Tuning an antibody Fv against a sigma-70 region 4 domain

The target, an RNA polymerase sigma-70 region 4 domain-containing protein from Streptomyces carminius: MPAAYAAFCAPRRDVYTRYVAVRLGCRQLGEELAQAALGDLAMVWSEALQSASPAALAWNLLRSRIAARSSCSRGKGLHRVLPADQADALTLRYRVGVPLGQAADLLGISDREMAALVRTALRGLTDPACIS

The starting antibody Fv: VH: EVKLHQSGAELVNPGASVKISCKAPGYNSIIYLMEWVKQRPGHGLEWIGEISPESGFTNYNEKFKDKATFTADTSSNTAYMQLSSLTSDDSAVYYCAKSNVIYWGQGTTVTVSS VL: DIELTQSPSSMYASLGERVTITCKASQDIDLLLNWFQQKPGKSPKTLIYHADDLADGVPSRFSGSGSGQDYSLIISSLEFEDMGIYYCLQFFLEPWTFGGGTKLELK

Folding the sequences together gives this model.
């Protein structure tokens, strides 16, 4: 595998694993789906490097692996009550517990975009009209 | 209202360690981070770091990475901070707090003797 | 680290006065700022979160405003119980940092 691909994956494997584990309640699935998503990235690495954001592309591959494995789970927890990008932001920041800057890097968005997602998501949880 | 209950005041010798607990009984929230804050008279407030009890992930302020160690016990809803190699500079009030909707503990006074 | 500069560091005000306390960040923090009050010998109490959201149980005379680097806490009509020290806190980027505090005393 190219050195650039290995350097991209190394800091992400653990956090992807933890994200899936907290979202699906199973560390085994976390390890399995994180590995699968990074494997998918390997198959399209050249395309990812030419994309606007390889991090965003990789994150979408992870979302696809979760969706394929857990068709009923989209109605659970934060992902039931929030748009997917907002639910991901809160899950990374508050359930996994990664710093805002690292979470932004994982999603392939700016720190400012991440802050807006977090603020909007938290406001959505405290507004009963948005939940009902 | 969420109430965070911290362990009691500590009087300790230089070089010792102390472990402060923070319990949130009857509390369950979508926000799972526990923050730790130091306050010294006349020196303001300093963020020590945070722990996700669910994931075990920890973030430390670089100033405190060799001083503080966070752990948590999700079955008892209790987070812990251990302070090691205590010096007079560690004499302070230590607070736990929940993330961005901040619920503060009552504080734990640590006094490092002579 | 993001520096928060509070102004003033202390002030006197009369009951019923409108009080404004400011917090300036060294870079954009995109509304990820809280305000809290601490009375002598007590733990902090959060008043405002996300720059302008009033915390539960906090009187409506408190409000927050601002964006980017510049934020304000406003007390529309000062009450005796509002004496204490007020702090801002940013949680945009680690490490989290606090303002130096504003001591509010009654005339």
């Amino acid at each position: 595998m190219p050195a650039a691909y290995a350097a991209f994956c190394a800091p992400r494997r653990d956090v992807y694993t933890r994200y899936v584990a907290v979202r699906l309640g199973c560390r085994q699935l976390g390890e399995e789906l994180a590995q699968a998503a990074l494997g998918d990235l390997a198959m399209v690495w050249s395309e990812a490097l030419q994309s606007a954001s390889p991090a965003a592309l990789a994150w979408n591959l992870l979302r696809s692996r979760i969706a394929a494995r857990s068709s009923c789970s989209r109605g659970k927890g934060l992902h039931r009550v929030l748009p997917a990008d907002q639910a991901d932001a809160l899950t990374l920041r508050y359930r996994v517990g990664v710093p805002l800057g690292q979470a932004a890097d994982l999603l392939g968005i700016s720190d400012r975009e991440m802050a807006a997602l977090v603020r909007t998501a938290l406001r959505g949880l405290t507004d009963p009209a948005c939940i009902s | 209202e969420v109430k965070l209950h911290q362990s009691g005041a500590e009087l300790v010798n230089p070089g010792a360690s102390v472990k402060i607990s923070c319990k949130a009984p009857g509390y369950n929230s979508i926000i799972y981070l526990m923050e730790w804050v130091k306050q010294r008279p006349g020196h303001g407030l300093e963020w020590i770091g945070e722990i996700s009890p669910e994931s075990g992930f920890t973030n430390y302020n670089e100033k405190f990475k060799d001083k503080a160690t966070f752990t948590a016990d999700t079955s008892s809803n209790t987070a812990y901070m251990q302070l090691s190699s205590l010096t007079s500079d560690d004499s302070a009030v230590y607070y736990c707090a929940k993330s961005n909707v901040i619920y503060w503990g009552q504080g734990t006074t640590v006094t490092v003797s002579s | 680290d993001i520096e928060l500069t509070q102004s003033p560091s202390s002030m006197y005000a009369s009951l019923g006065e409108r009080v404004t306390i400011t917090c300036k960040a060294s870079q954009d923090i995109d509304l990820l700022l809280n305000w809290f009050q601490q009375k002598p010998g007590k733990s902090p109490k959060t008043l405002i979160y996300h720059a302008d959201d009033l915390a539960d149980g906090v009187p409506s005379r408190f409000s927050g405003s601002g964006s980017g680097q510049d934020y304000s806490l406003i007390i529309s009509s000062l009450e005796f119980e509002d004496m204490g020290i007020y702090y801002c806190l940013q949680f945009f980027l680690e490490p989290w940092t606090f303002g130096g505090g504003t001591k509010l005393e009654l005339k």

The site is largely helical and rich in arginine. It includes the target's Arg18 and Val22, the stretch from Arg93 to Gly101, and a helical face from Asp111 to Arg123. Antibody residues are labelled heavy-chain or light-chain; all others belong to the target. Numbering is sequential along each chain.

Every structure and outcome here comes from prediction, and no binding was measured. Each round is compared with the incumbent, the best design so far.

What does light-chain Asp30Val + Leu31Trp + Tyr49Ser do to the starting design? The modelled interaction gets much weaker. Light-chain Asp30 and Leu31 originally rest against Ala115 and Arg119, while light-chain Tyr49 has no steady contact. The variant cannot be placed reliably, so contacts offer no explanation, and it is dropped.

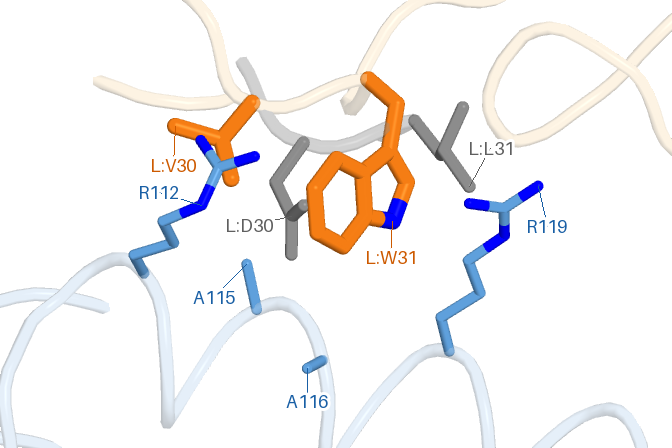
Light-chain Asp30Val + Leu31Trp near target Arg112, Ala115 and Arg119, with old side chains gray, new ones orange and target residues blue. In every panel, a dashed line is a polar contact in that particular model; the text goes by what most predictions agree on, which may be fewer bonds.

How does heavy-chain Leu33Val + light-chain Leu31Glu + light-chain Glu94Leu fare? Predicted affinity is about the same, so the incumbent stays. Light-chain Glu31 forms salt bridges with Arg119 and Arg123, but light-chain position 94 gives up its salt bridge to Arg93 and its hydrogen bond to the Leu100 backbone. The shorter heavy-chain Val33 keeps Tyr94 and loses Arg93. Gains and losses plausibly cancel.

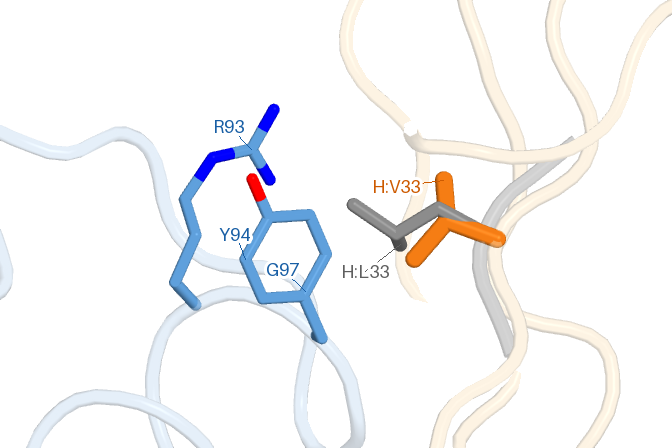
Heavy-chain Leu33Val beside target Arg93, Tyr94 and Gly97.

What follows from heavy-chain Leu33Arg + light-chain Leu32Ile? Predicted affinity is far lower, and neither is kept. Heavy-chain Leu33 lies against Arg93 and Tyr94, and light-chain Leu32 against Ala115 and Arg119. An arginine beside the target's Arg93 could be repelled, but no dependable binding mode emerges to confirm this.

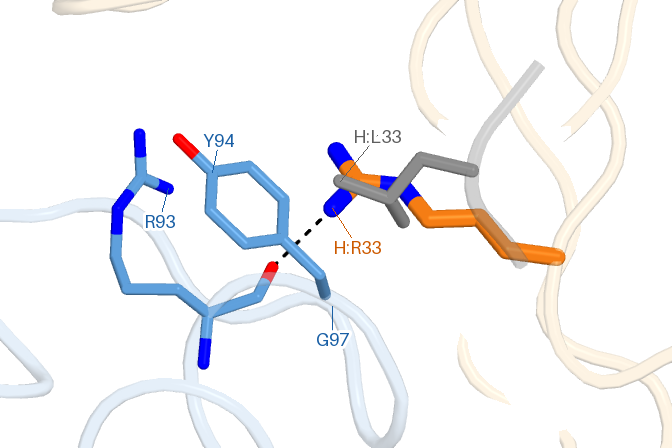
Heavy-chain Leu33Arg with target Arg93, Tyr94 and Gly97.

And heavy-chain Leu33Pro + light-chain Asp28Glu + light-chain Phe92Glu? The modelled interaction weakens sharply, leaving the incumbent in place. Light-chain Asp28 had paired with Arg112, and light-chain Phe92 had covered Asp111 and Ala115. The new arrangement is uncertain, though glutamate might be repelled by Asp111, and proline could distort the heavy-chain strand facing Tyr94.

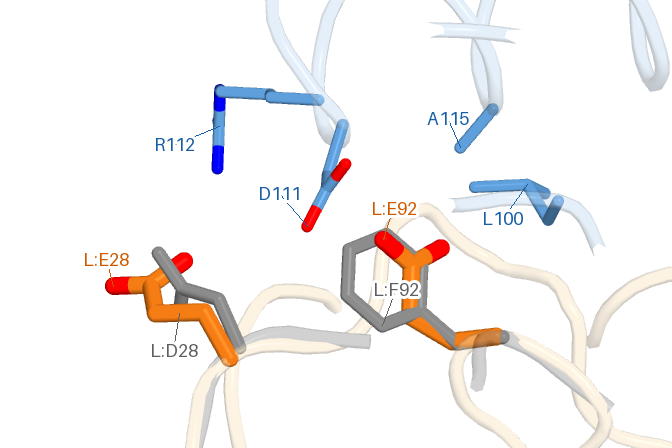
Light-chain Phe92Glu + Asp28Glu, overlaid on the earlier design's pose, near target Leu100, Asp111, Arg112 and Ala115.

Where does heavy-chain Glu54Ala + heavy-chain Asn100Gly + light-chain Glu94Tyr lead? To much lower predicted affinity, and the set is discarded. It removes the acids that paired with Arg95 and Arg93, along with the heavy-chain Asn100 side chain that touched Tyr94. Lost charge pairing is a reasonable suspect, but the variant has no trustworthy pose to inspect.

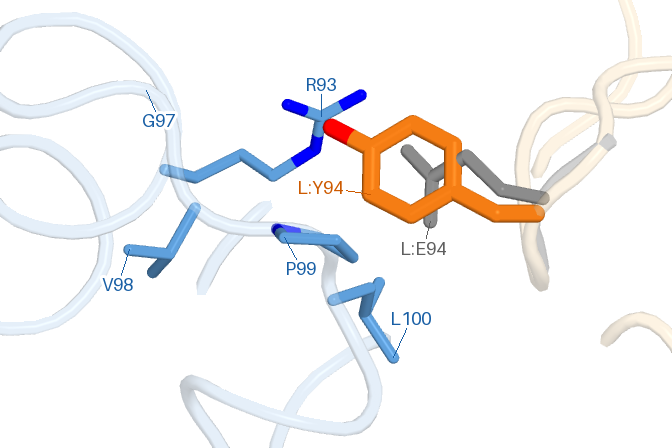
Light-chain Glu94Tyr, overlaid on the earlier design's pose, near target Arg93, Pro99 and Leu100.

What happens with light-chain Asp30Tyr + Leu93Arg? The modelled interaction gets stronger, and both mutations enter the incumbent. In CDR-L1, light-chain Tyr30 extends the old Ala115 contact to Arg112. In CDR-L3, light-chain Arg93 forms a salt bridge with Asp111, which the leucine only grazed. Broader packing and charge pairing probably outweigh the lost salt bridge between light-chain Asp28 and Arg112.

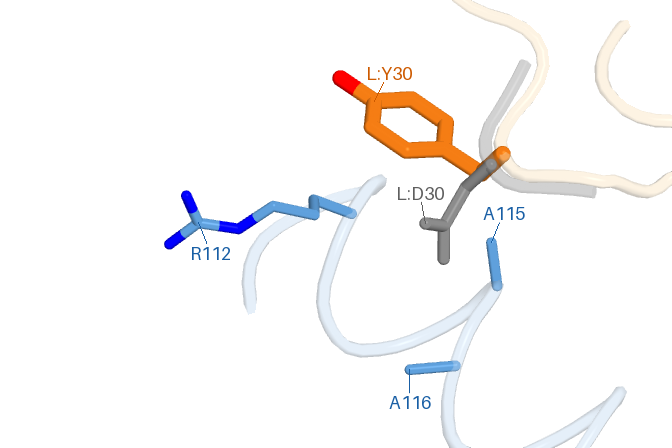
Light-chain Asp30Tyr beside target Arg112, Ala115 and Ala116.

How does heavy-chain Ser52Ala + light-chain Asp53Trp + light-chain Glu94Leu compare? Predicted affinity is higher, and all are carried forward. Light-chain Trp53 trades a salt bridge to Arg123 for packing across Arg119, Leu122 and Arg123; an indole ring suits both leucine and arginine's long side chain. Light-chain Glu94 was by now only leaning on Pro99, which leucine also does, and light-chain Trp96 gains contact with Arg93. The added packing may offset the hydrogen bond that heavy-chain Ser52 made to the Arg95 backbone.

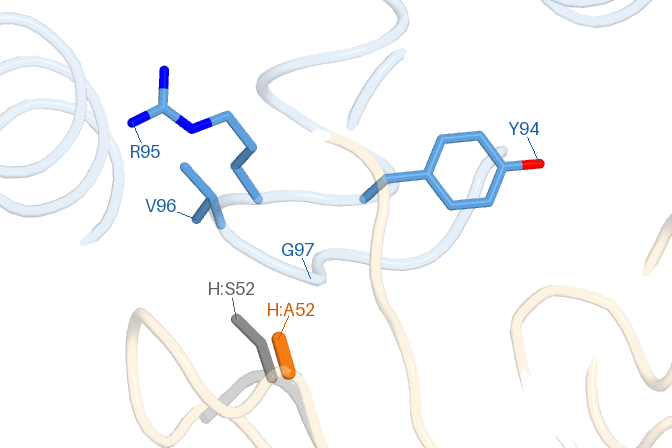
Heavy-chain Ser52Ala next to target Tyr94, Arg95, Val96 and Gly97.

What is the effect of heavy-chain Leu33Gln + light-chain Tyr30Lys? Predicted affinity falls steeply, and the incumbent stands. Heavy-chain Gln33 still meets Tyr94, and light-chain Lys30 touches Arg112 and Ala115. However, the antibody shifts, parting heavy-chain Asn59 from Pro99 and light-chain Trp53 from Arg119. A polar group against Tyr94, or a positive charge beside Arg112, could be responsible.

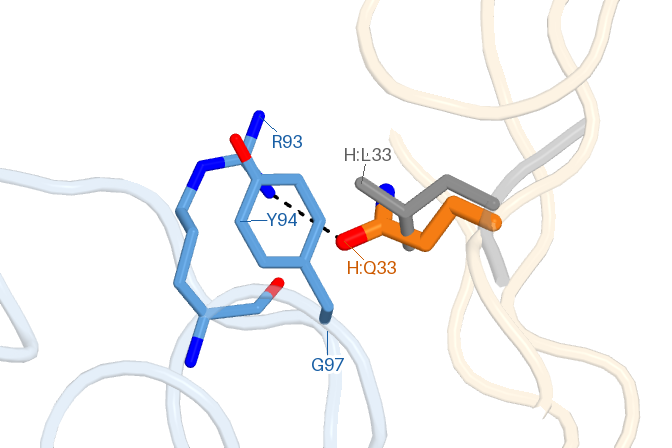
Heavy-chain Leu33Gln near target Arg93, Tyr94 and Gly97.

What about heavy-chain Phe57Asn + light-chain Trp53Glu + light-chain Arg93Ala? The modelled interaction holds roughly steady, so nothing is adopted. In CDR-H2, heavy-chain Asn57 replaces packing on Arg18, Gly97 and Val98 with hydrogen bonds to Arg18 and the Gly97 backbone. Light-chain Glu53 pairs with Arg123 but covers less of the helix, and light-chain Ala93 abandons Asp111. The new polar contacts may simply balance those losses.

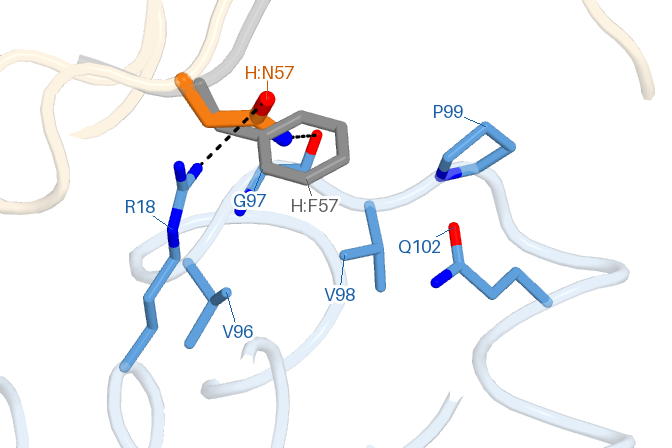
Heavy-chain Phe57Asn with target Arg18, Val96, Gly97 and Val98.

How does heavy-chain Pro53Met + heavy-chain Glu54Ala + light-chain Trp53Glu turn out? Predicted affinity is much lower, and the set is rejected. Light-chain Glu53 behaves as in the previous round, which points toward the heavy-chain mutations. Heavy-chain Ala54 loses the Arg95 salt bridge and the Val22 contact, while neighbouring heavy-chain Ser55 lets go of Arg18. Heavy-chain position 53 makes no steady contact either way, but removing its proline might loosen the loop.

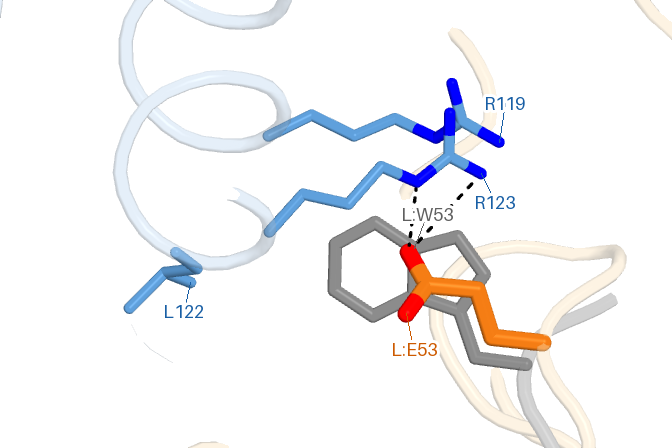
Light-chain Trp53Glu facing target Arg119, Leu122 and Arg123.

What comes of heavy-chain Ile30Glu + heavy-chain Tyr32Phe + light-chain Trp96Arg? Predicted affinity is essentially unchanged, as is the incumbent. Heavy-chain position 30 still rests on Gly77 and Leu78, and heavy-chain position 32 still just brushes Tyr94. Light-chain Arg96 puts a like charge near the target's Arg93, where tryptophan had packed. A new salt bridge from light-chain Asp52 to Arg123 might compensate, but the contacts do not settle this.

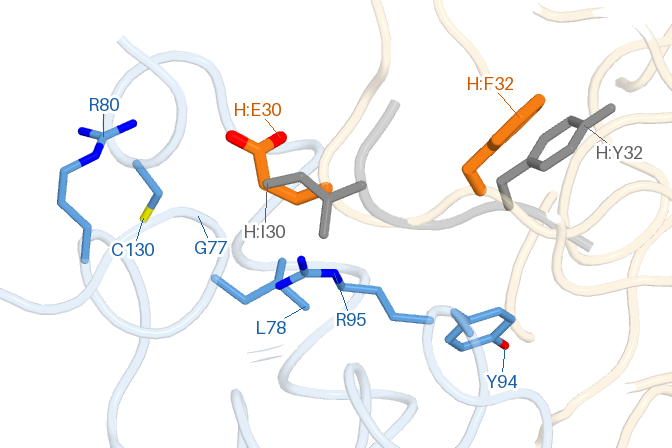
Heavy-chain Ile30Glu + Tyr32Phe near target Gly77, Leu78, Tyr94 and Arg95.

What does heavy-chain Phe57Asn + light-chain Leu31Gly + light-chain Phe91Trp bring? A stronger modelled interaction, and this becomes the incumbent. Light-chain Trp91 reaches the hydrophobic Leu100 and Val118, where phenylalanine had no steady contact. Heavy-chain Asn57 exchanges packing for hydrogen bonds to Arg18 and the backbone of Val96 and Gly97. Light-chain Gly31 nearly withdraws from Arg119, perhaps making room as the antibody shifts and heavy-chain Tyr32 meets Ile131 and Ser132. Heavy-chain Phe57Asn also appeared in a neutral round, so the credit belongs to the combination.

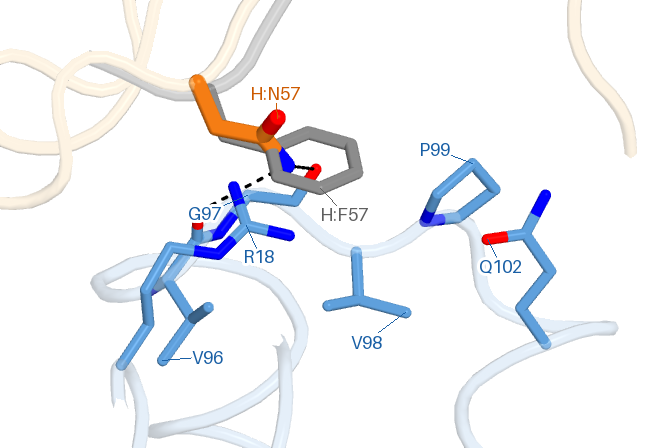
Heavy-chain Phe57Asn alongside target Arg18, Val96, Gly97 and Val98.

What results from heavy-chain Leu33Asp + light-chain Tyr30Gln + light-chain Leu94Gln? The modelled interaction gets far weaker, and none is retained. Heavy-chain Leu33 had packed against Arg93 and Tyr94, light-chain Tyr30 against Arg112 and Ala115, and light-chain Leu94 against Pro99. Making all these positions more polar may cost too much packing, although the variant's placement is too uncertain to tell.

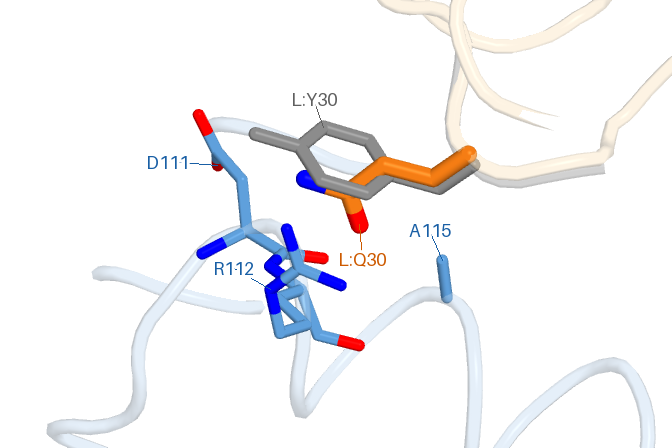
Light-chain Tyr30Gln, overlaid on the earlier design's pose, near target Asp111, Arg112 and Ala115.

How does heavy-chain Ser55Leu + Asn57Lys perform? Predicted affinity stays about level, and the incumbent is kept. Heavy-chain Leu55 gives up a hydrogen bond to the Val96 backbone and settles against Arg18 and Val22. Heavy-chain Lys57 touches Gly97 without the asparagine's hydrogen bonds. Here packing appears able to stand in for polar contacts.

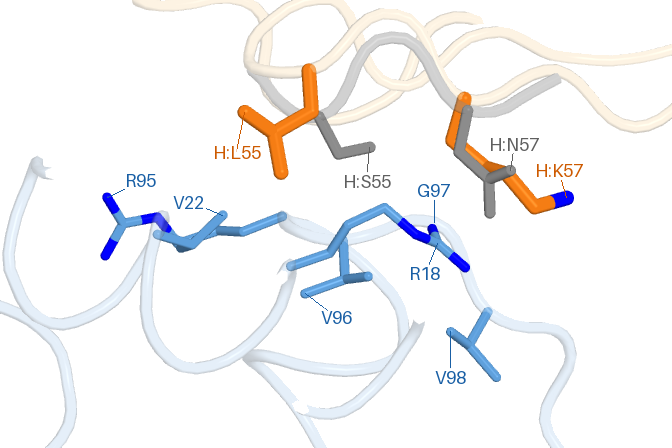
Heavy-chain Ser55Leu + Asn57Lys near target Arg18, Val22, Val96 and Gly97.

The best design overall carries heavy-chain Ser52Ala + Phe57Asn and light-chain Asp30Tyr + Leu31Gly + Asp53Trp + Phe91Trp + Leu93Arg + Glu94Leu. Its predicted affinity is far higher than the starting design's, and its interface is modelled with confidence.

Its sequence: VH: EVKLHQSGAELVNPGASVKISCKAPGYNSIIYLMEWVKQRPGHGLEWIGEIAPESGNTNYNEKFKDKATFTADTSSNTAYMQLSSLTSDDSAVYYCAKSNVIYWGQGTTVTVSS VL: DIELTQSPSSMYASLGERVTITCKASQDIYGLLNWFQQKPGKSPKTLIYHADWLADGVPSRFSGSGSGQDYSLIISSLEFEDMGIYYCLQWFRLPWTFGGGTKLELK

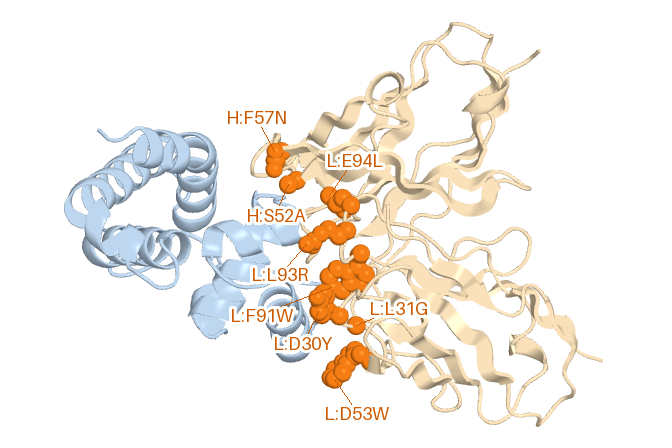
The whole final complex, with the target pale blue, the antibody pale orange and side chains that differ from the start as orange spheres.

What does this target want from a binder? Since mutations always came in groups, preferences at single positions are inferences. The predictions favor acids facing its arginines: heavy-chain Glu35 and Glu50 at Arg93, heavy-chain Glu54 at Arg95, and light-chain Asp52 at Arg119 and Arg123. Asp111 suits a positive partner, light-chain Arg93.

They also favor aromatic packing, with light-chain Tyr30 on Arg112 and Ala115, light-chain Trp91 on Leu100 and Val118, and light-chain Trp53 on Arg123. Heavy-chain Asn57 and Asn59 supply hydrogen bonds to the backbone around Gly97, though lysine at heavy-chain 57 is tolerated alongside heavy-chain Leu55.

Against Tyr94, heavy-chain position 33 appears to need an aliphatic side chain such as leucine or valine. Avoid arginine, proline, glutamine or aspartate there, and avoid alanine at heavy-chain 54: every variant carrying one of these has much lower predicted affinity.